# Designing a minibinder against an ArsR family regulator

The target is an ArsR family transcriptional regulator from Bacillales. Its binding site combines a helical surface with neighboring strands and loops.

Target sequence: MSQQQDVCEVTCIHKDKVMRLRKELDGSCSDRVSDLFKLLADQTRVTIVHALALEKELCVCDVCAVVGCSKATASHHLRLLKKWGLAKSRKEGKFVYYAMNDDAVRQLVKLTFLHEKSKEGQADQELAE

The starting design is a helical minibinder of 63 residues: PSPEEEMEEMMNNVRADMAEGASDEDMEIGFAEMENMIDDELDEEAARRWRRRLRRMRRRFRQ

Predicted complex (target, then binder):
Amino acid sequence: MSQQQDVCEVTCIHKDKVMRLRKELDGSCSDRVSDLFKLLADQTRVTIVHALALEKELCVCDVCAVVGCSKATASHHLRLLKKWGLAKSRKEGKFVYYAMNDDAVRQLVKLTFLHEKSKEGQADQELAE
Amino acid sequence: PSPEEEMEEMMNNVRADMAEGASDEDMEIGFAEMENMIDDELDEEAARRWRRRLRRMRRRFRQ
């Protein structure tokens, strides 16, 4: 008779680890986190977010010049970012300025770009061999 | 695109925001950005037409 069948055949899980992780993840905001990544899943929009992460604030014209998009496109993405809560805006005279609203998201965005850039350095080193 | 094509796109985006229930602050930002484009990019005749359209949109938003 197999003495291990009940532990493995019915449930192939590590009960203590699973219960600990369930507690850790209970009440997690996975849906909101998923929505954040969906918002960033646009090449133009993520480029705008990167520019905002590197500067304290940018006006719409500066975003256009940096990203190479139209004013209508820049305005659309910036308003969307504000609507989602990633950016805040202020008006000074004629200009509307946008800034990152959250330092944690700023750091997340900077980290992801640094990570992708480090992959390029690793690939270049391998090709040089 | 031409300045008026760009202006039409911007107005359509702000109109969509209004239909989705954007806040007063977000709507005022959209209106300000349209005003800037009218002042900076359009000739006087086009600017008059677009200011009239913008005023109509503002009035509808306030209702």
């Amino acid at each position: 008779m197999s003495q291990q069948q009940d532990v493995c055949e019915v449930t192939c899980i590590h009960k203590d680890k699973v219960m600990r992780l369930r507690k850790e993840l209970d009440g997690s905001c996975s849906d909101r986190v998923s929505d954040l990544f969906k918002l960033l899943a646009d090449q133009t929009r993520v480029t705008i977010v990167h520019a905002l992460a590197l500067e304290k604030e940018l006006c719409v014209c500066d975003v256009c010049a940096v990203v190479g998009c139209s004013k209508a496109t820049a305005s659309h993405h910036l308003r969307l970012l504000k609507k989602w809560g990633l950016a805040k805006s202020r008006k000074e005279g004629k200009f509307v300025y946008y800034a990152m609203n959250d330092d944690a998201v700023r750091q997340l965005v900077k980290l992801t770009f640094l990570h992708e850039k480090s992959k390029e350095g690793q690939a270049d080193q391998e090709l040089a061999e | 695109p031409s300045p008026e094509e760009e202006m039409e796109e911007m107005m359509n985006n702000v109109r969509a925001d209004m239909a989705e229930g954007a806040s007063d602050e977000d709507m005022e930002i959209g209106f300000a950005e349209m005003e800037n484009m009218i002042d900076d990019e359009l000739d006087e005749e086009a600017a008059r037409r677009w200011r009239r359209r913008l005023r109509r949109m503002r009035r509808r938003f306030r209702q």

On the target, helices contribute V60, K71, A72, S75, H76, R79, K82 and K83, strands contribute S89, K91, V96 and Y98, and loops add S70 and K94. All structures and binding effects described here are computed, not measured.

Each mutant is compared with the parent sequence, the best design up to that point. Its mutations carry forward only if it becomes the new parent.

## Helix 2 and its surroundings

Q: Binder E33 rests against target V60 and V96, hydrogen-bonds to S75 and Y98, and forms a salt bridge with R79. What does E33Q do?

A: Predicted affinity is lower, and no reliable pose emerges. Glutamine keeps the size but drops the charge, which suggests that an acid is useful near target R79.

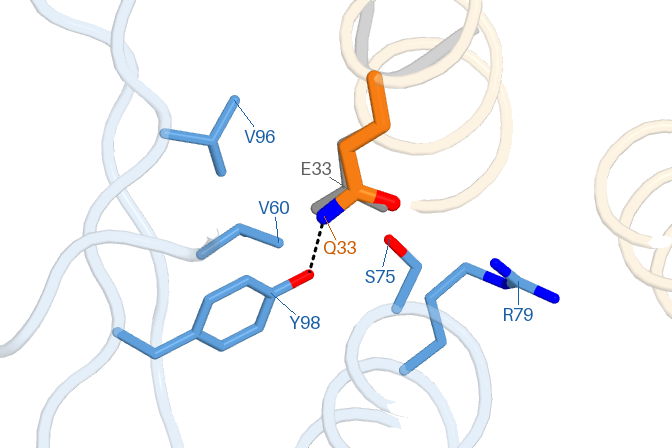
E33Q is shown with the old side chain in gray, the new one in orange, and target V60, S75, R79, V96 and Y98 in blue. In every panel, a dashed line is a polar contact in that particular model; a bond that most other predictions lack is treated as absent in the text.

Q: Binder E25 pairs with target K82, I29 touches target V96, and E33 makes the contacts just described. How does E25D+I29T+E33Q fare?

A: It comes out behind in the prediction and cannot be placed with confidence. E33Q is unfavorable alone, so the effects of the other two mutations remain unclear.

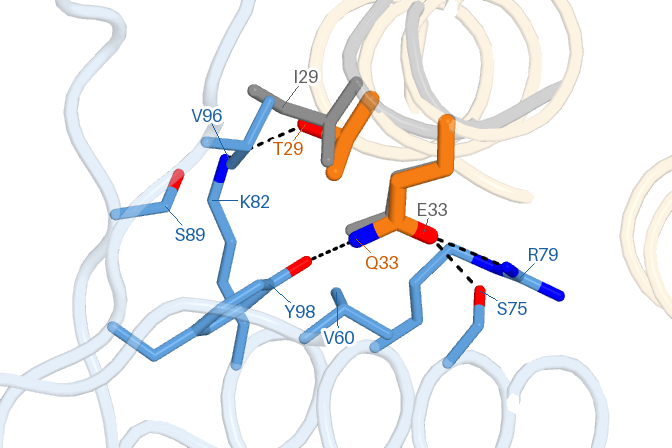
E33Q and I29T appear with target residues including S75, R79, K82, V96 and Y98.

Q: Binder E9 lies against target A72, I29 against V96, and G30 grazes target R79. What follows from E9A+I29T+G30A?

A: The modelled interaction gets much weaker, with no dependable pose. Losing hydrophobic bulk at position 29 may contribute, but I29T is never tested alone.

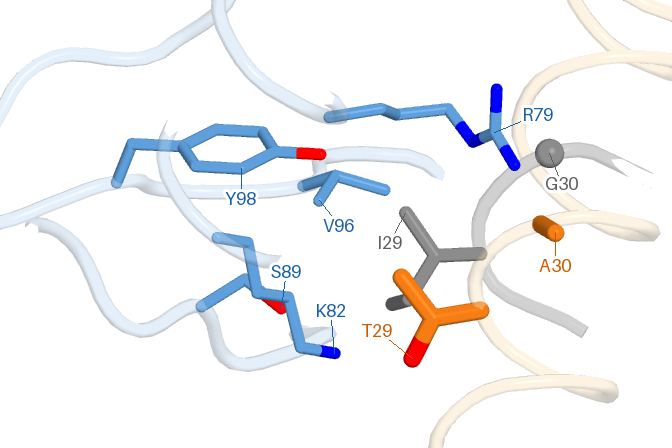
I29T and G30A are shown near target R79, K82, S89, V96 and Y98.

## Around target K71

Q: Binder E6 touches target S70 and A72 and hydrogen-bonds to the backbone of K71. What happens with E6D?

A: Predicted affinity is higher, and this becomes the parent sequence. D6 hydrogen-bonds to target S70 and the backbones of K71 and A72. The shorter acid probably caps the start of this target helix, where backbone NH groups need partners.

Nearby contacts shift too: binder P1 meets target S70, M37 meets K71, M10 moves from K71 to S75, and N13 leaves H76.

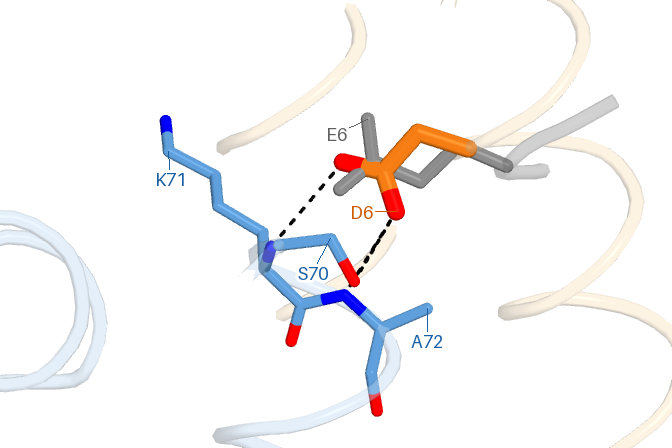
E6D sits beside target S70, K71 and A72.

Q: Binder V14 grazes target R79, A32 touches K91, and D40 forms salt bridges with K71 and K94. What does V14E+A32S+D40P do?

A: It falls far behind in the prediction, and its placement is uncertain. Proline removes an acid and could distort helix 2, although any of the three mutations may contribute.

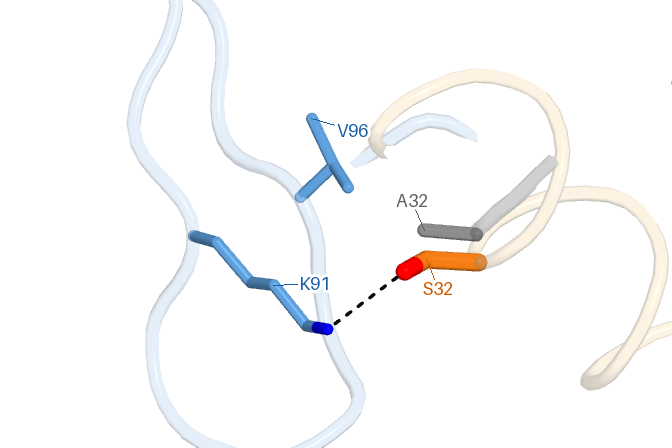
A32S is shown with target K91 and V96.

## Target R79 and the K94 loop

Q: Binder D17 forms a salt bridge with target R79. How does D17E compare?

A: The modelled interaction gets stronger, and E17 is carried forward. It keeps the salt bridge and also lies against R79, so the extra methylene probably adds useful contact surface.

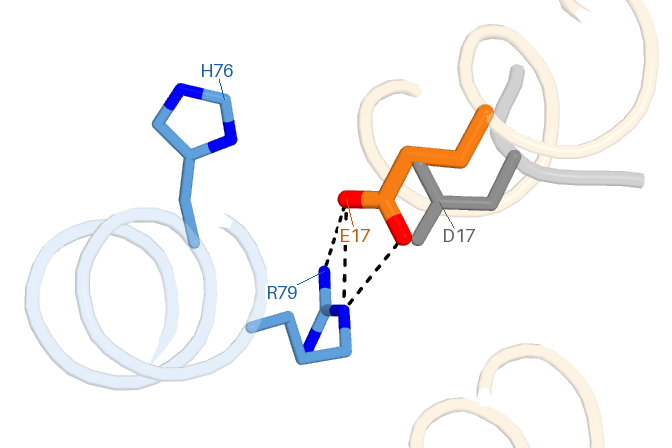
D17E appears beside target H76 and R79.

Q: Binder N36 rests on target K94 and hydrogen-bonds to its backbone. What is the effect of N36S?

A: Predicted affinity is lower. Serine keeps the hydrogen bond but loses the packing, apparently because it is too small to cover K94.

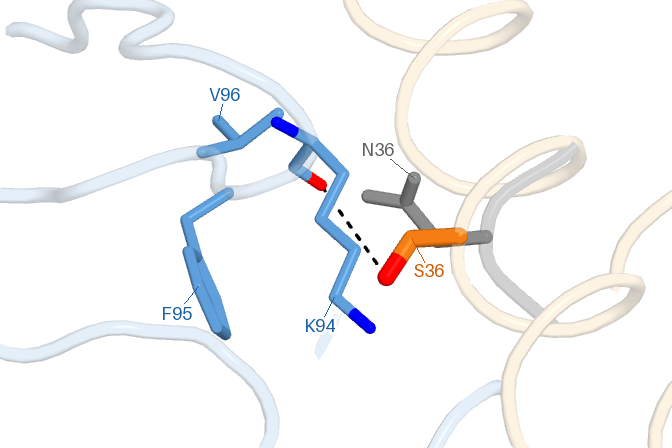
N36S is shown with target K94, F95 and V96.

Q: Binder E17 lies along target R79 and pairs with its charge. What does E17K do?

A: The mutant comes out far behind in the prediction, without a trustworthy pose. Lysine likely turns an attraction to R79 into repulsion.

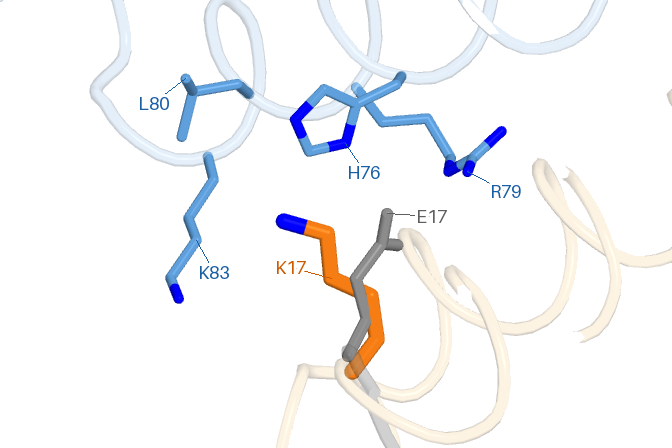
E17K is overlaid on the parent's pose, near target H76, R79, L80 and K83.

## Along the target helix, from K83 to S70

Q: In the current parent sequence, binder E20 only brushes target K83. What happens with E20W?

A: The modelled interaction gets weaker, even though tryptophan packs against K83. That contact may not compensate for removing an acid near a positively charged surface.

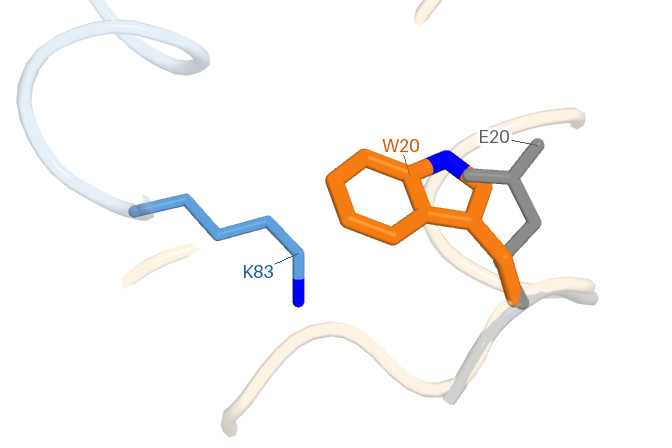
E20W is shown next to target K83.

Q: Binder E9 touches target A72. How does E9D fare?

A: Predicted affinity is about the same, and the parent stays. Aspartate hardly reaches A72, suggesting that this contact contributes little.

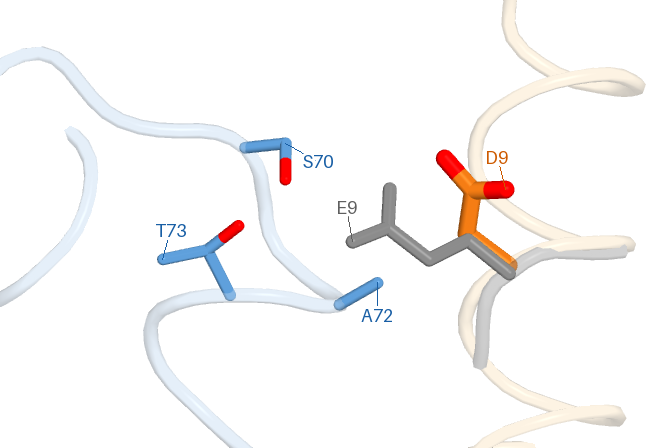
E9D appears with target S70, A72 and T73.

Q: Binder E9 touches target A72, M10 touches A72 and S75, and D26 forms a salt bridge with K82. What does E9Q+M10E+D26M do?

A: It comes out ahead in the prediction and becomes the parent sequence. Q9 and E10 both touch target A72, and E10 adds a hydrogen bond to S75 and a salt bridge with R79. M26 gives up the salt bridge to lie across target R79, K82 and K83, while binder E17 gains a hydrogen bond to target H76.

Arginine and lysine have charged tips on hydrocarbon stems, so both an acid and a methionine can plausibly suit them. The gain cannot be assigned to one mutation.

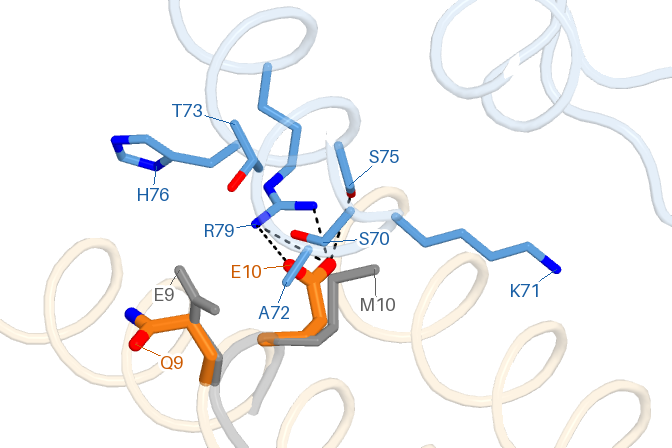
M10E and E9Q are shown with target residues including A72, S75, H76 and R79.

Q: Binder P1 touches target S70, while D6 hydrogen-bonds to S70 and the K71 and A72 backbones. What follows from P1N+D6Y?

A: Predicted affinity is much lower, and the pose is unresolved. A bulky, neutral tyrosine probably cannot reproduce the aspartate cap, though P1N may also matter.

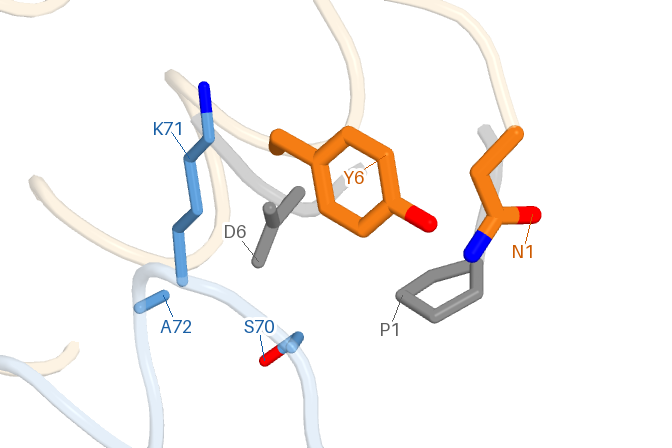
D6Y and P1N appear near target S70, K71 and A72.

Q: In this parent sequence, binder N13 rests on target H76. What does N13Y do?

A: The modelled interaction is essentially unchanged, so N13 stays. Tyrosine touches both target A72 and H76, but binder E17 loses its hydrogen bond to H76. The two effects may cancel.

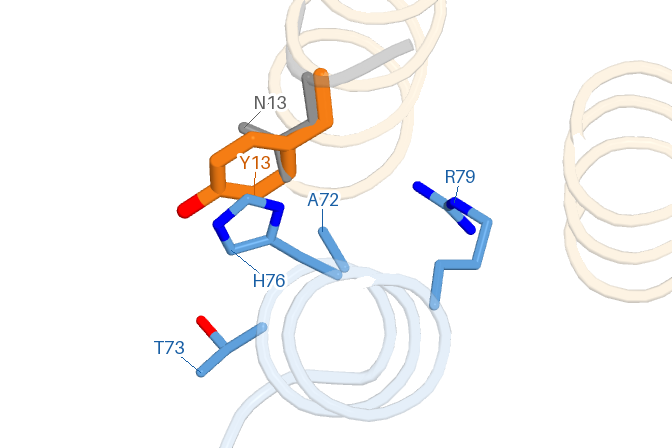
N13Y is shown with target A72, T73, H76 and R79.

Q: Binder E10 and E17 both pair with target R79 and hydrogen-bond to S75 and H76, respectively. E10 also touches A72, and binder I29 now lies against R79 and K82. How does E10D+E17D+I29E compare?

A: It lands far behind in the prediction, with no reliable placement. E17D undoes an earlier gain, D10 may be too short for its partners, and E29 puts a charge at a hydrophobic contact. Their separate costs are unknown.

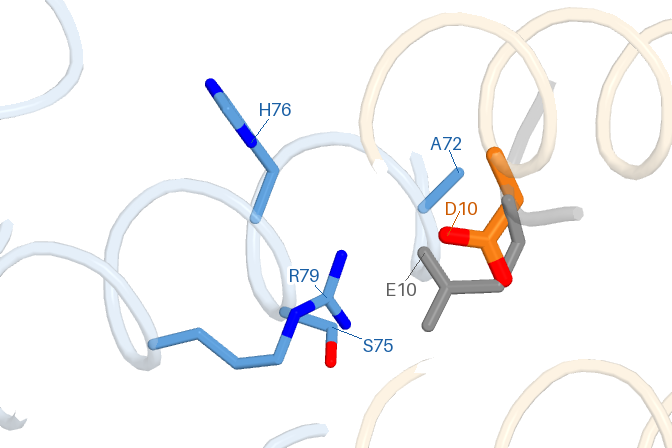
E10D appears with target A72, S75, H76 and R79.

## Helix 2 beside the target's strands and loops

Q: Binder A32 now only grazes target K91, and M37 rests on target K71. What happens with A32Q+M37K?

A: The modelled interaction gets much weaker, and no convincing pose is found. Repulsion between the new lysine and K71 is plausible, as is crowding by the larger Q32.

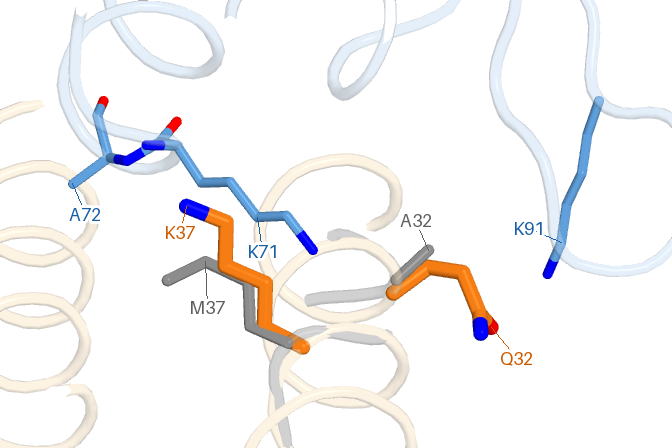
M37K and A32Q are overlaid on the parent's pose, with target K71, A72 and K91.

Q: Binder N36 touches target K94 and hydrogen-bonds to its backbone. What does N36H do?

A: It comes out about level in the prediction and is not kept. Histidine loses the hydrogen bond but packs against target K94 and F95. Together with N36S, this suggests that covering the loop matters and can make up for that bond.

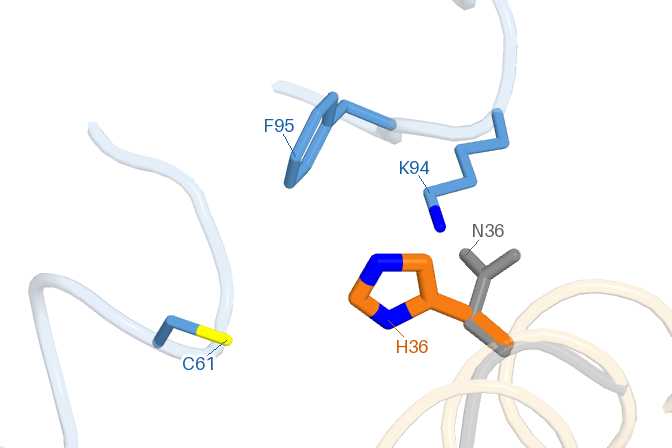
N36H is shown with target C61, K94 and F95.

## The rim of the interface

Q: Binder V14 makes only glancing contact with target R79. How does V14A fare?

A: Predicted affinity is much lower. Alanine still grazes R79, and binder E17 loses its hydrogen bond to target H76. These contacts hardly explain so large a drop; valine may help support the binder's own helices.

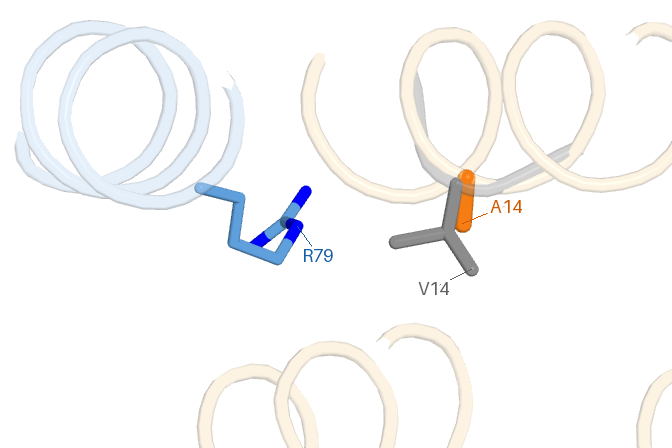
V14A appears beside target R79.

Q: Binder E25 lies against target K82 and forms a salt bridge with it. What is the effect of E25W?

A: The modelled interaction gets far weaker. The binder adopts a different pose, in which W25 hydrogen-bonds to target D35 and touches D35, L39, K83 and W84. The original charge pair may help hold the binder in position.

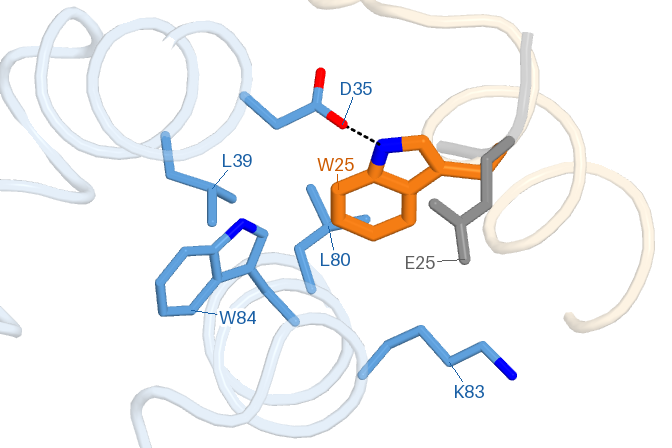
E25W is shown with the parent overlaid on the mutant's pose, near target D35, L39, L80, K83 and W84.

Q: Binder M11 has no consistent contact with the target, while E41 touches target K71 and pairs with its charge. What does M11F+E41D do?

A: Predicted affinity is higher, and both mutations are kept. F11 likewise lacks a lasting target contact, and D41 retains only the salt bridge. Binder D6 gains packing against target K71, while binder E20 loses a salt bridge that it makes with target K83 in the parent. The contacts offer no clear explanation. Better packing within the binder or a better fit around K71 is possible, but neither mutation is tested alone.

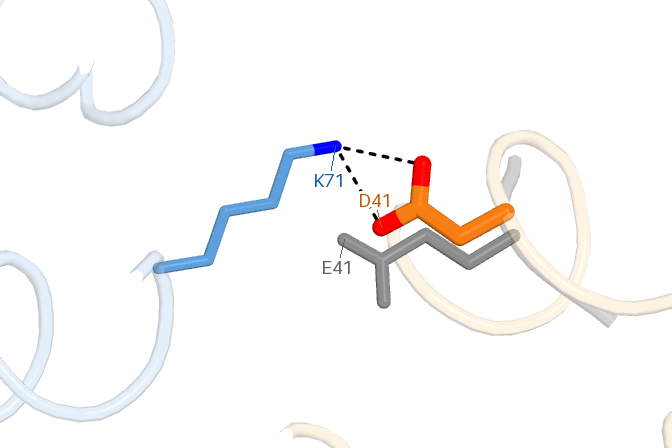
E41D is shown beside target K71.

## What this target wants from a binder

The best design carries E6D+E9Q+M10E+M11F+D17E+D26M+E41D. It comes out far ahead of the starting design in the prediction, and its interface is modelled with confidence.

Final sequence: PSPEEDMEQEFNNVRAEMAEGASDEMMEIGFAEMENMIDDDLDEEAARRWRRRLRRMRRRFRQ

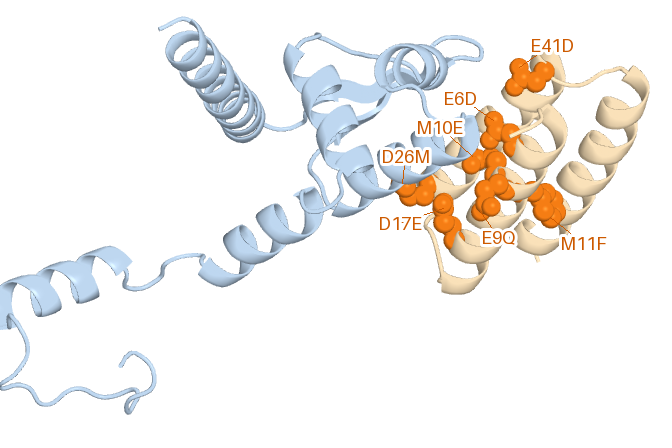
The whole final complex shows the target in pale blue and the binder in pale orange, with side chains that differ from the start as orange spheres.

The predictions favor acids of suitable length against this positively charged site. A short aspartate at binder position 6 fits target S70 to A72, while longer glutamates at 10 and 17 reach target R79. Binder E25 pairs with target K82, and D41 with K71. Glutamate is also preferred to glutamine at 33 in the starting design, although its final contact is only with target V60.

Packing complements these charges. Binder M26 and I29 lie against target R79 and K82, M37 covers K71, and position 36 appears to need more bulk than serine against K94. Valine is strongly preferred to alanine at 14 despite minimal target contact, whereas positions 9 and 13 tolerate some change. The evidence for positions 10, 11, 26, 29, 37 and 41 comes only from combined mutations and is less certain.

The predictions argue against lysine at 17 and against replacing the acids at 20 or 25 with tryptophan. More tentatively, they also disfavor a bulky residue at 6, a polar one at 29, lysine at 37 and proline at 40.